Designing a nanobody against bacterial cytochrome c

The target is a bacterial cytochrome c: MKRVMFGVLLASCLPMLAWAEGEKAPEREVMKLAPEHETHVRYEMRGFLVSLQGINEALAKQDFEAVARYARQSGAQAPQAAPRGLGKALPPRFREMGSTTHAAFDQLAVDAATMGDTRVVLEQVSGIMKNCIQCHSAYRFGK

The starting nanobody, numbered sequentially like the target: QVQLQESGGGLVQAGGSLRLSCAASGNTDSIKNAGWYRQAPGKEREFVAAILSNGNTIYADSVKGRFTISRDNAKNTVYLQMNSLKPEDTAVYYCASIYWGYWGQGTQVTVSS

This is the structural model for those sequences.
């Protein structure tokens, strides 16, 4: 009678315990930037997502001209100039990783336009996204 | 701290040549990804050329075939060789540590017809 109902209830609790223990994120270095600098960095990060979305969409169509065009939007030819003093205000490693990310978009644009190779583009996208992961694991904005 | 100083600007006739230099100072890889931008009066700053850390070069369509960017890592210096100059090339030219907003005070290039 009551003994069969006790066995079923114990099995339903195990997933809740495992879920609760694994949620703490590591501490990240806080970047305290002037509002104009923070606004620009956030604009660039949104621009990276636009470029990645456009690259993937164009790649699915094998449109390597469009792949290159979307990649250039996040490289040296980006329409928004960095504000003065931004490089000095950034942590040196953040600045280096950001510079590497922009350069990787420019290299992707060159390679897409000259080689037209889906596998090469996918490898370069993967490398760019590893940079995104590393920065977002290490830094956050704050006061 | 990073400092970029341009030189080599001036007045030149259309069809002529100029070579711009950008000397970088400071204890950083300030020219690892370096470039040139220009701004004509009343216009937005525009990209001209870049040289990446792997040595690959990028040119705006308007200068491709006429301009050559190069870098001397031992001298921490970036160059822009400008050939077949046109009146439309008239601008203040800025050297940049591209991507991070380090750039110089600029050097004037004026191309007369």
């Amino acid at each position: 009678m009551k003994r069969v109902m006790f066995g079923v209830l114990l099995a339903s609790c195990l997933p809740m315990l495992a879920w609760a223990e694994g949620e703490k994120a590591p501490e990240r270095e806080v970047m305290k930037l002037a509002p104009e600098h923070e606004t620009h960095v956030r604009y660039e990060m949104r621009g990276f997502l636009v470029s990645l979305q456009g690259i993937n969409e164009a790649l699915a169509k094998q449109d390597f001209e469009a792949v290159a065009r979307y990649a250039r939007q996040s490289g040296a030819q980006a329409p928004q100039a960095a504000p003065r003093g931004l490089g000095k205000a950034l942590p040196p490693r953040f600045r280096e990783m950001g510079s590497t990310t922009h350069a990787a978009f420019d290299q992707l644009a060159v390679d897409a336009a000259t080689m037209g190779d889906t596998r090469v583009v996918l490898e370069q996208v993967s490398g760019i996204m590893k940079n995104c992961i590393q920065c977002h694991s290490a830094y956050r904005f704050g006061k | 701290q990073v400092q970029l100083q341009e030189s080599g600007g001036g007045l030149v006739q259309a069809g002529g040549s100029l070579r711009l230099s950008c000397a970088a100072s400071g204890n950083t890889d300030s020219i690892k990804n370096a470039g040139w931008y220009r701004q004509a009066p009343g216009k937005e700053r525009e990209f001209v050329a870049a040289i990446l850390s792997n040595g690959n070069t990028i040119y705006a369509d308007s200068v491709k075939g006429r301009f050559t960017i190069s870098r001397d890592n031992a001298k921490n210096t970036v160059y822009l060789q400008m050939n077949s100059l046109k009146p439309e090339d008239t601008a203040v030219y800025y050297c940049a540590s591209i991507y991070w907003g380090y750039w110089g005070q600029g050097t004037q290039v004026t191309v007369s017809s």

All structures and binding effects here are computed predictions, not measurements.

Problem. In CDR3, the nanobody's Trp100 lies against target Leu86, Leu90, Phe94, Arg95, Gly98 and Ser99, and hydrogen-bonds to the backbone of Gly87 and Arg95. Would p.Trp100Asn tighten or loosen the predicted grip?

Solution. Neither, likely. Asn100 keeps only the backbone bond to target Gly87 and packing on Arg95. The contacts do not explain why losing so much costs so little. The starting design remains the incumbent, the best so far.

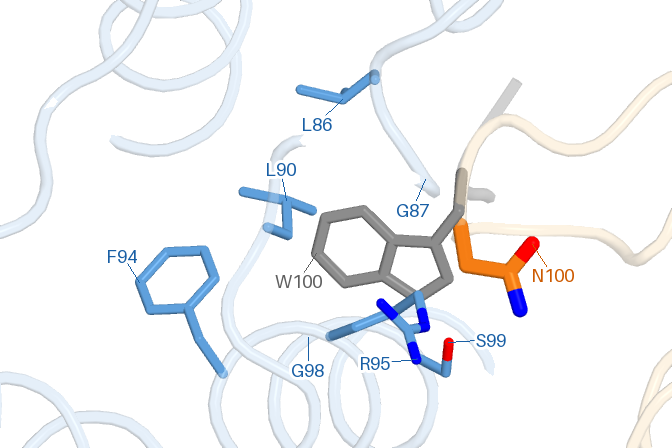
The p.Trp100Asn site beside target Leu86, Gly87 and Arg95, with the old side chain gray, the new one orange and target residues blue. Dashes in these pictures mark polar contacts in a single prediction; the text goes by what most predictions agree on, which may be fewer bonds.

Problem. Tyr102, also in CDR3, rests on target Gly87 and Lys88 and hydrogen-bonds to their backbone. What does p.Tyr102Asp do to predicted binding?

Solution. It strengthens binding, and this variant becomes the incumbent. Asp102 only grazes target Gly85 and Gly87, and the salt bridge from nanobody Lys32 to target Glu96 disappears. However, nanobody Trp100 gains packing on target Gly87 and a hydrogen bond to Ser99. Removing the ring may let the loop settle better.

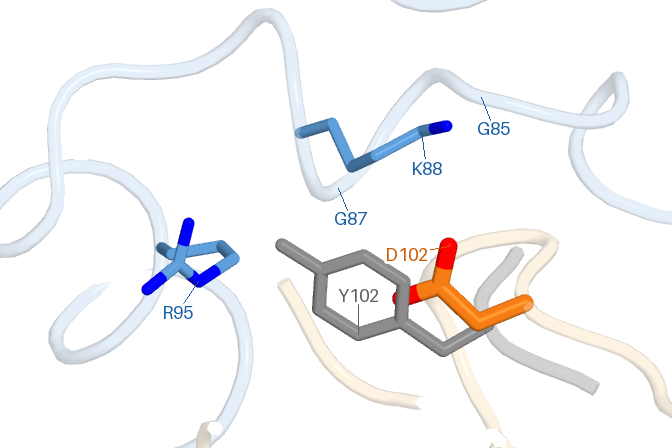
The p.Tyr102Asp site with target Gly85, Gly87 and Lys88.

Problem. CDR3's Ile98 sits against target Ala76. Is the p.Ile98Ser variant predicted to be the better binder here?

Solution. No, predicted worse. Ser98 hydrogen-bonds to target Ser99 but leaves Ala76, while nanobody Tyr37 and Trp100 lose their hydrogen bonds to Ala76 and Ser99, respectively. The nonpolar isoleucine probably helps seat its neighbors.

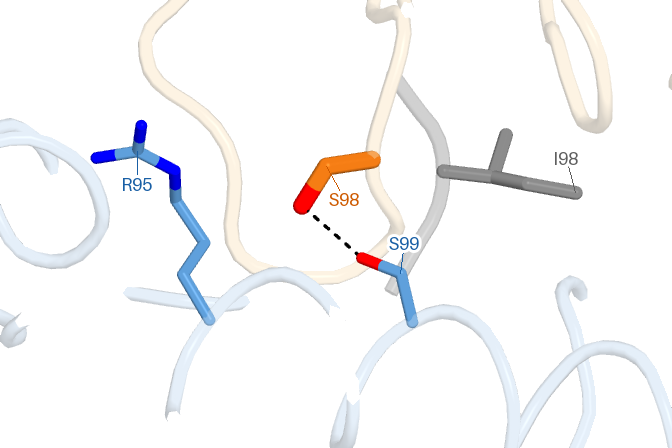
The p.Ile98Ser site with target Arg95 and Ser99, the old binder laid onto the new pose.

Problem. Asn33 in CDR1 just brushes target Ser99 and Ala103. Would p.Asn33Phe be considered an affinity-maturing change?

Solution. No, predicted affinity stays flat, and Asn33 is retained. The phenylalanine packs against both target residues, but such small side chains may offer a ring little to gain.

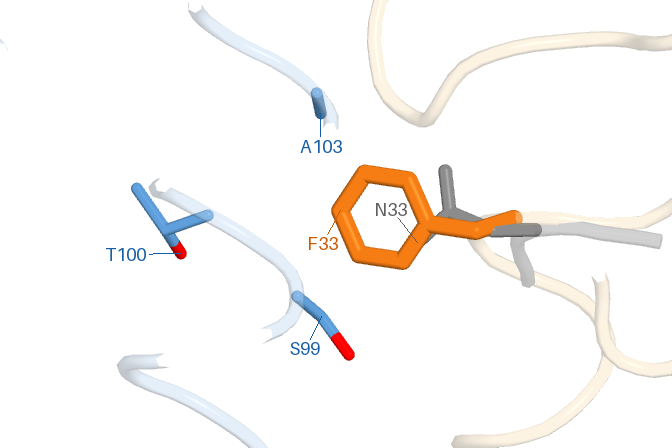
The p.Asn33Phe site with target Ser99, Thr100 and Ala103.

Problem. In CDR3, Tyr99 contacts target Gly75, Ala76, Ser99, His102 and Ala103 and hydrogen-bonds to Asp106, while the nanobody's Asp102 skims target Gly85 and Gly87. Would p.Tyr99Phe with p.Asp102His tighten or loosen the grip?

Solution. Loosen it greatly, by prediction, leaving no reliable pose to inspect. Phenylalanine lacks the hydroxyl for bonding to target Asp106, and histidine replaces a negative charge with a ring. Either or both could be responsible.

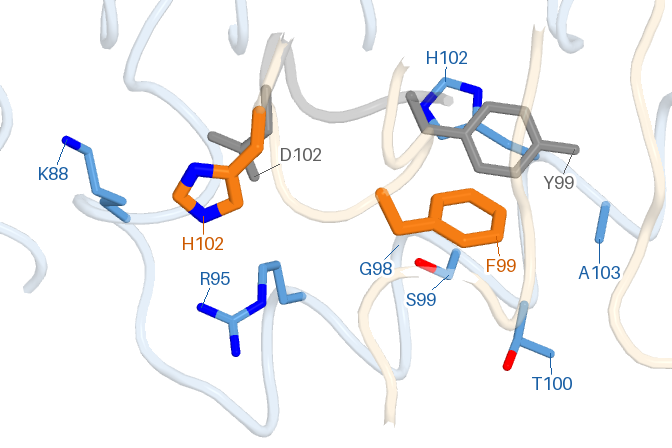
The p.Tyr99Phe and p.Asp102His variant laid onto the earlier pose, with target Lys88, Arg95, Ser99 and His102.

Problem. Nanobody Tyr99 spans target Gly75, Ala76 and the helix around His102, and its CDR3 neighbor Gly101 lightly touches the target loop from Ala82 to Gly85. What does p.Tyr99Met with p.Gly101Asp do to binding?

Solution. It sharply weakens predicted binding, and no trustworthy pose emerges. Aspartate may crowd the loop where glycine has no side chain to fit, but the simultaneous loss of tyrosine prevents assigning blame.

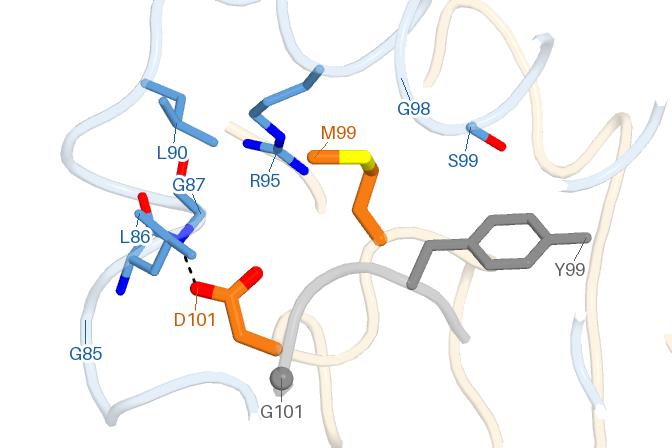
The p.Tyr99Met and p.Gly101Asp variant near target Gly85, Leu86, Gly87 and Ser99.

Problem. Now consider nanobody Tyr99 alone, with its broad packing and its hydrogen bond to target Asp106. Is the p.Tyr99Ile variant predicted to be the better binder?

Solution. No, predicted comparable, so tyrosine stays. Ile99 reaches only target Ala76 and His102, and the pose shifts. Nanobody Phe47 moves onto target Pro79, and nanobody Ile98 forms a backbone bond with target Ala82. These new contacts may offset the losses.

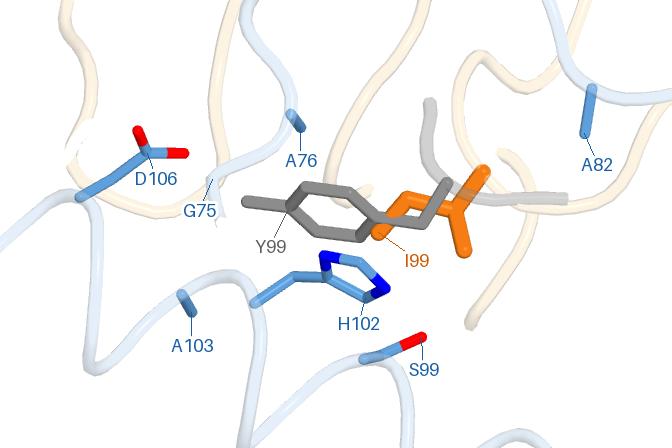
The p.Tyr99Ile site with target Ala76, His102 and Asp106.

Problem. In CDR2, Asn54 hydrogen-bonds to target Gln107, and Ile58 leans on target Asp106. Would p.Asn54Gln with p.Ile58Trp count as affinity-maturing?

Solution. No, the pair severely erodes predicted affinity, and the pose becomes uncertain. Both side chains grow, perhaps beyond the room available against this helix, though their effects cannot be separated.

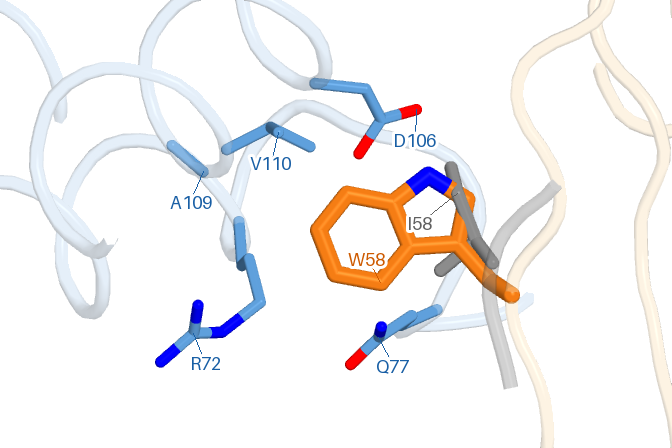
The p.Ile58Trp site with target Gln77, Asp106 and Val110.

Problem. Nanobody Asn33 makes slight contact with target Ser99 and Ala103, and nanobody Asn54 bonds to target Gln107. Would p.Asn33Phe with p.Asn54Ser tighten or loosen the predicted grip?

Solution. Neither, likely, and the incumbent stands. Phe33 packs as it did alone, and Ser54 preserves the hydrogen bond to target Gln107. A small polar side chain seems sufficient at 54.

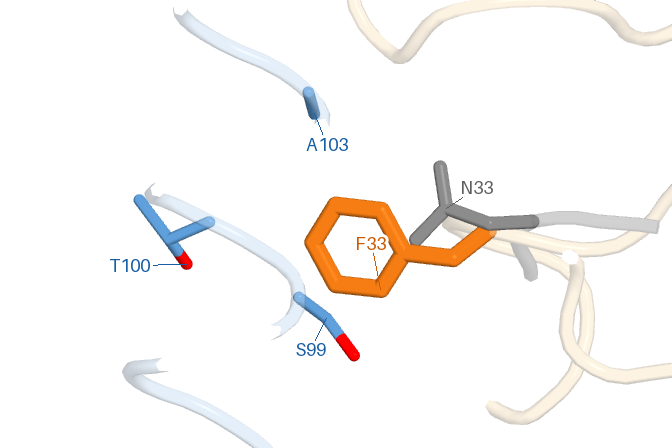
The p.Asn33Phe site with target Ser99, Thr100 and Ala103.

Problem. CDR1's Asn33 grazes target Ser99 and Ala103, and CDR3's Gly101 grazes target Ala82 through Gly85. What does p.Asn33Gly with p.Gly101Ala do to binding?

Solution. It weakens predicted binding. Gly33 has no lasting contact, Ala101 presses on target Ala82, and nanobody Trp100 loses its backbone bond to target Gly87. Even a methyl group may displace CDR3, although a more flexible CDR1 could also contribute.

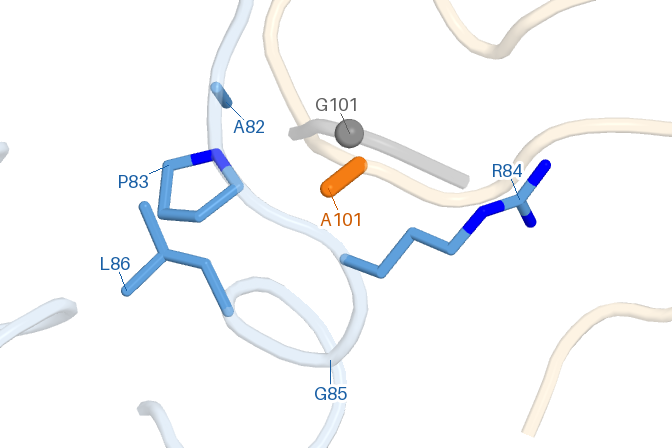
The p.Gly101Ala site with target Ala82, Pro83, Arg84 and Gly85.

Problem. Nanobody Tyr99 covers target Gly75, Ala76, Ser99, His102 and Ala103 and bonds to Asp106. Is the p.Tyr99Asn variant predicted to bind better?

Solution. No, predicted about equal, and it is not adopted. Asn99 hydrogen-bonds to target His102, on which it also packs, and to the backbone of Gly75. These polar contacts may compensate for the missing ring and for the hydrogen bonds that nanobody Trp100 loses.

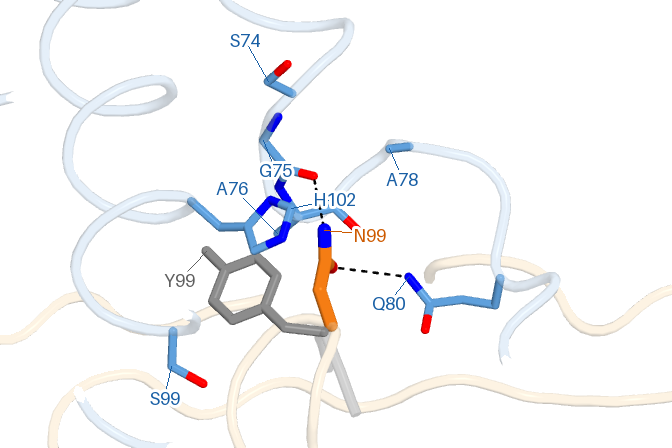
The p.Tyr99Asn site with target Gly75, Ala76 and His102.

Problem. Ile58 in CDR2 rests against target Asp106. Would p.Ile58Leu be considered an affinity-maturing change?

Solution. Yes, it matures predicted affinity, giving a new incumbent. Leu58 still rests on target Asp106, while nanobody Tyr99 gains a backbone hydrogen bond to target Gln80 and framework Trp103 moves from target Arg84 to Gln80. The same volume, branched differently, may seat the nanobody better.

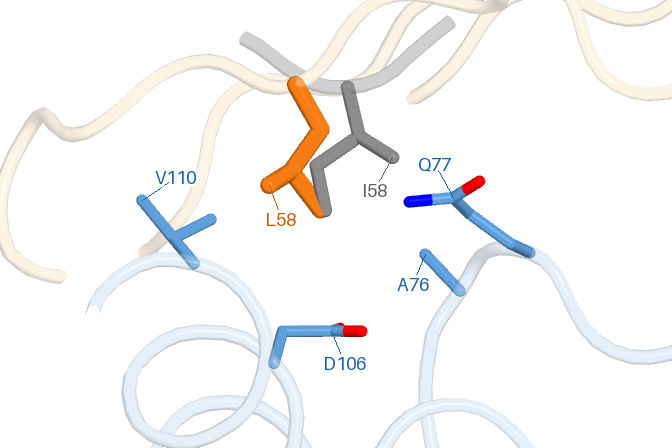
The p.Ile58Leu site with target Ala76, Gln77, Asp106 and Val110.

Problem. Asn27 in CDR1 hardly reaches target Arg95, and Leu58 in CDR2 lies on target Asp106. Would p.Asn27Gln with p.Leu58Trp tighten or loosen the grip?

Solution. The prediction is a much looser grip, with no dependable pose. Both variants carrying Trp58 fare this way, which suggests the ring is too bulky, although each includes another substitution.

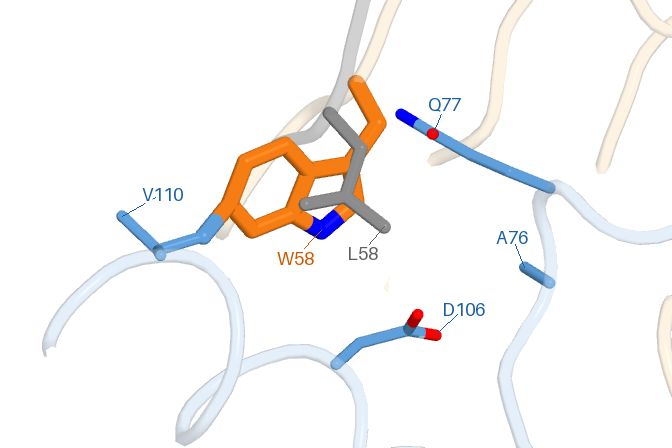
The p.Leu58Trp site with target Ala76, Gln77, Asp106 and Val110.

Problem. Ala34 in CDR1 has no consistent contact with the target. What does p.Ala34Met do to binding?

Solution. Nothing notable; predicted binding holds steady, and the incumbent is kept. Met34 makes no steady contact either. Nanobody Tyr99 gains contact with target Ala103 while contacts with target Gln80 vanish, possibly an even exchange.

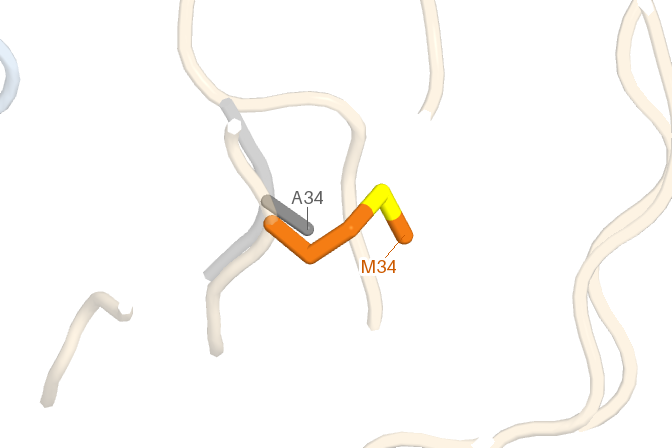
The p.Ala34Met site, with no target residue close enough to be drawn.

Problem. Asn56 in CDR2 hydrogen-bonds to target Gln107. Is the p.Asn56Arg variant predicted to be the better binder?

Solution. No, predicted comparable, so it is set aside. Arg56 keeps the bond and adds packing on target Gln107 and Val110. The cost of immobilizing a long, flexible side chain may cancel that gain.

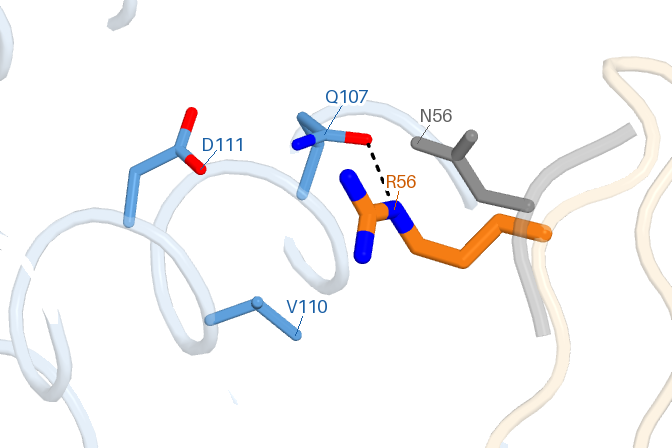
The p.Asn56Arg site with target Gln107, Val110 and Asp111.

Problem. CDR2's Asn54 now only brushes target Gln107, and CDR3's Gly101 skims target Ala82 through Gly85. Would p.Asn54Tyr with p.Gly101Asp be affinity-maturing?

Solution. No, predicted affinity erodes drastically, and no credible pose is found. Asp101 again accompanies a large loss, consistent with crowding against the target loop, but the bulky Tyr54 is also suspect.

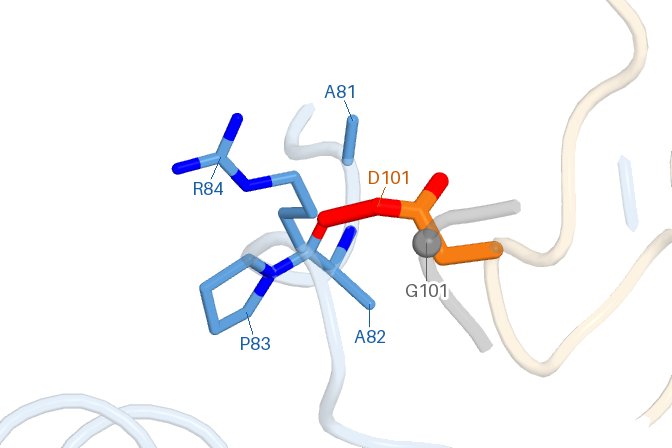
The p.Gly101Asp site with target Ala81, Ala82, Pro83 and Arg84.

Problem. CDR1's Ala34 stays clear of the target, while CDR2's Asn56 bonds to target Gln107. Would p.Ala34Met with p.Asn56Ser tighten or loosen the predicted grip?

Solution. Tighten it, and both substitutions enter the incumbent. Ser56 keeps the bond, and Met34 still has no steady contact. Nanobody Tyr99 gains packing on target Ala103, and nanobody Trp103 returns from target Gln80 to Arg84. Since Met34 alone is neutral, the gain probably comes from serine or from the combination, perhaps because a shorter side chain makes the same bond more easily.

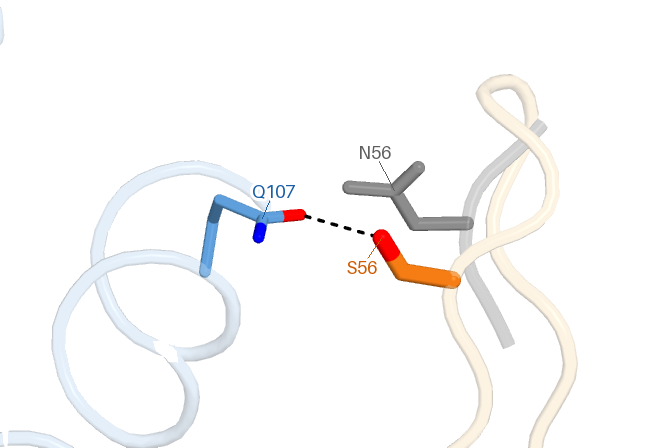
The p.Asn56Ser site with target Gln107.

Problem. In this incumbent, Tyr99 still packs across target Gly75, Ala76, Ser99, His102 and Ala103 and bonds to Asp106. What does p.Tyr99Ser do to binding?

Solution. It weakens predicted binding. The serine scarcely reaches target His102, the pose shifts, and nanobody Asp29 loses a salt bridge to target Arg95. Isoleucine and asparagine, tolerated on an earlier incumbent, both pack on His102; serine is probably too short.

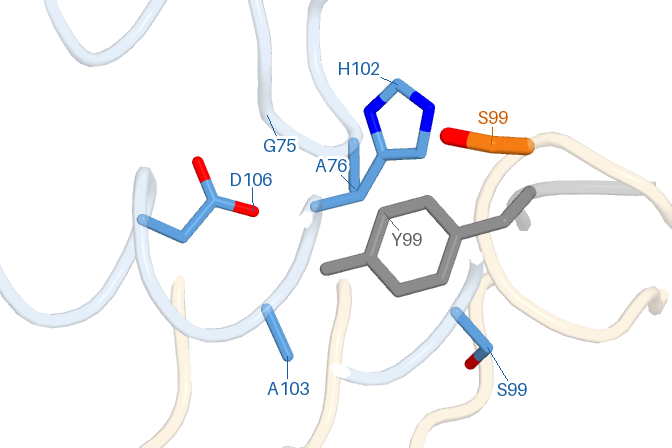
The p.Tyr99Ser site with target Gly75, Ala76, His102 and Asp106.

The best design overall carries p.Ala34Met, p.Asn56Ser, p.Ile58Leu and p.Tyr102Asp. It has a confidently modelled interface and is predicted to bind far better than the start.

Its sequence is: QVQLQESGGGLVQAGGSLRLSCAASGNTDSIKNMGWYRQAPGKEREFVAAILSNGSTLYADSVKGRFTISRDNAKNTVYLQMNSLKPEDTAVYYCASIYWGDWGQGTQVTVSS

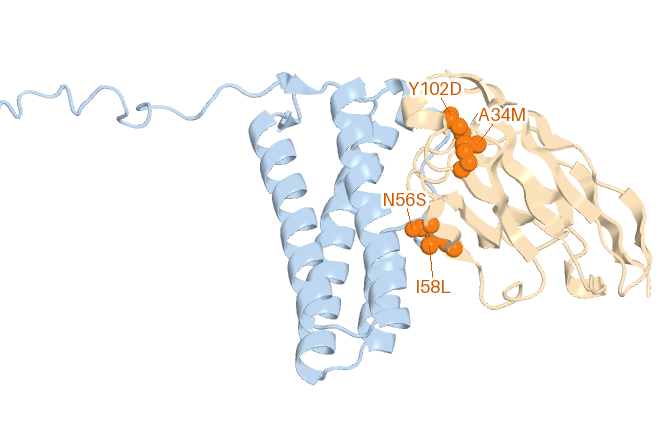
The final complex, with the target pale blue, the binder pale orange and side chains that differ from the start as orange spheres.

What, then, does this target want? In CDR3, the predictions favor nonpolar Ile98 against target Ala76, and a side chain at 99 large enough to pack on target His102, with tyrosine also bonding to Asp106. Nanobody Trp100 covers target Leu86, Leu90 and Arg95, though asparagine does about as well in the starting design. Glycine appears safest at nanobody position 101, and aspartate is preferred to tyrosine at 102.

In CDR2, they favor small polar residues at 54 and 56 to hydrogen-bond with target Gln107, and leucine at 58 against target Asp106. Support comes from nanobody Asp29 pairing with target Arg95, framework Tyr37 and Phe47 at target Ala76, and framework Trp103 on target Arg84.

The predictions argue against serine at nanobody positions 98 and 99. Less certainly, since these appear only in paired substitutions, they disfavor tryptophan at 58, larger residues at 54 and any side chain at 101. Extra packing alone, as with Phe33 or Arg56, brings no predicted gain.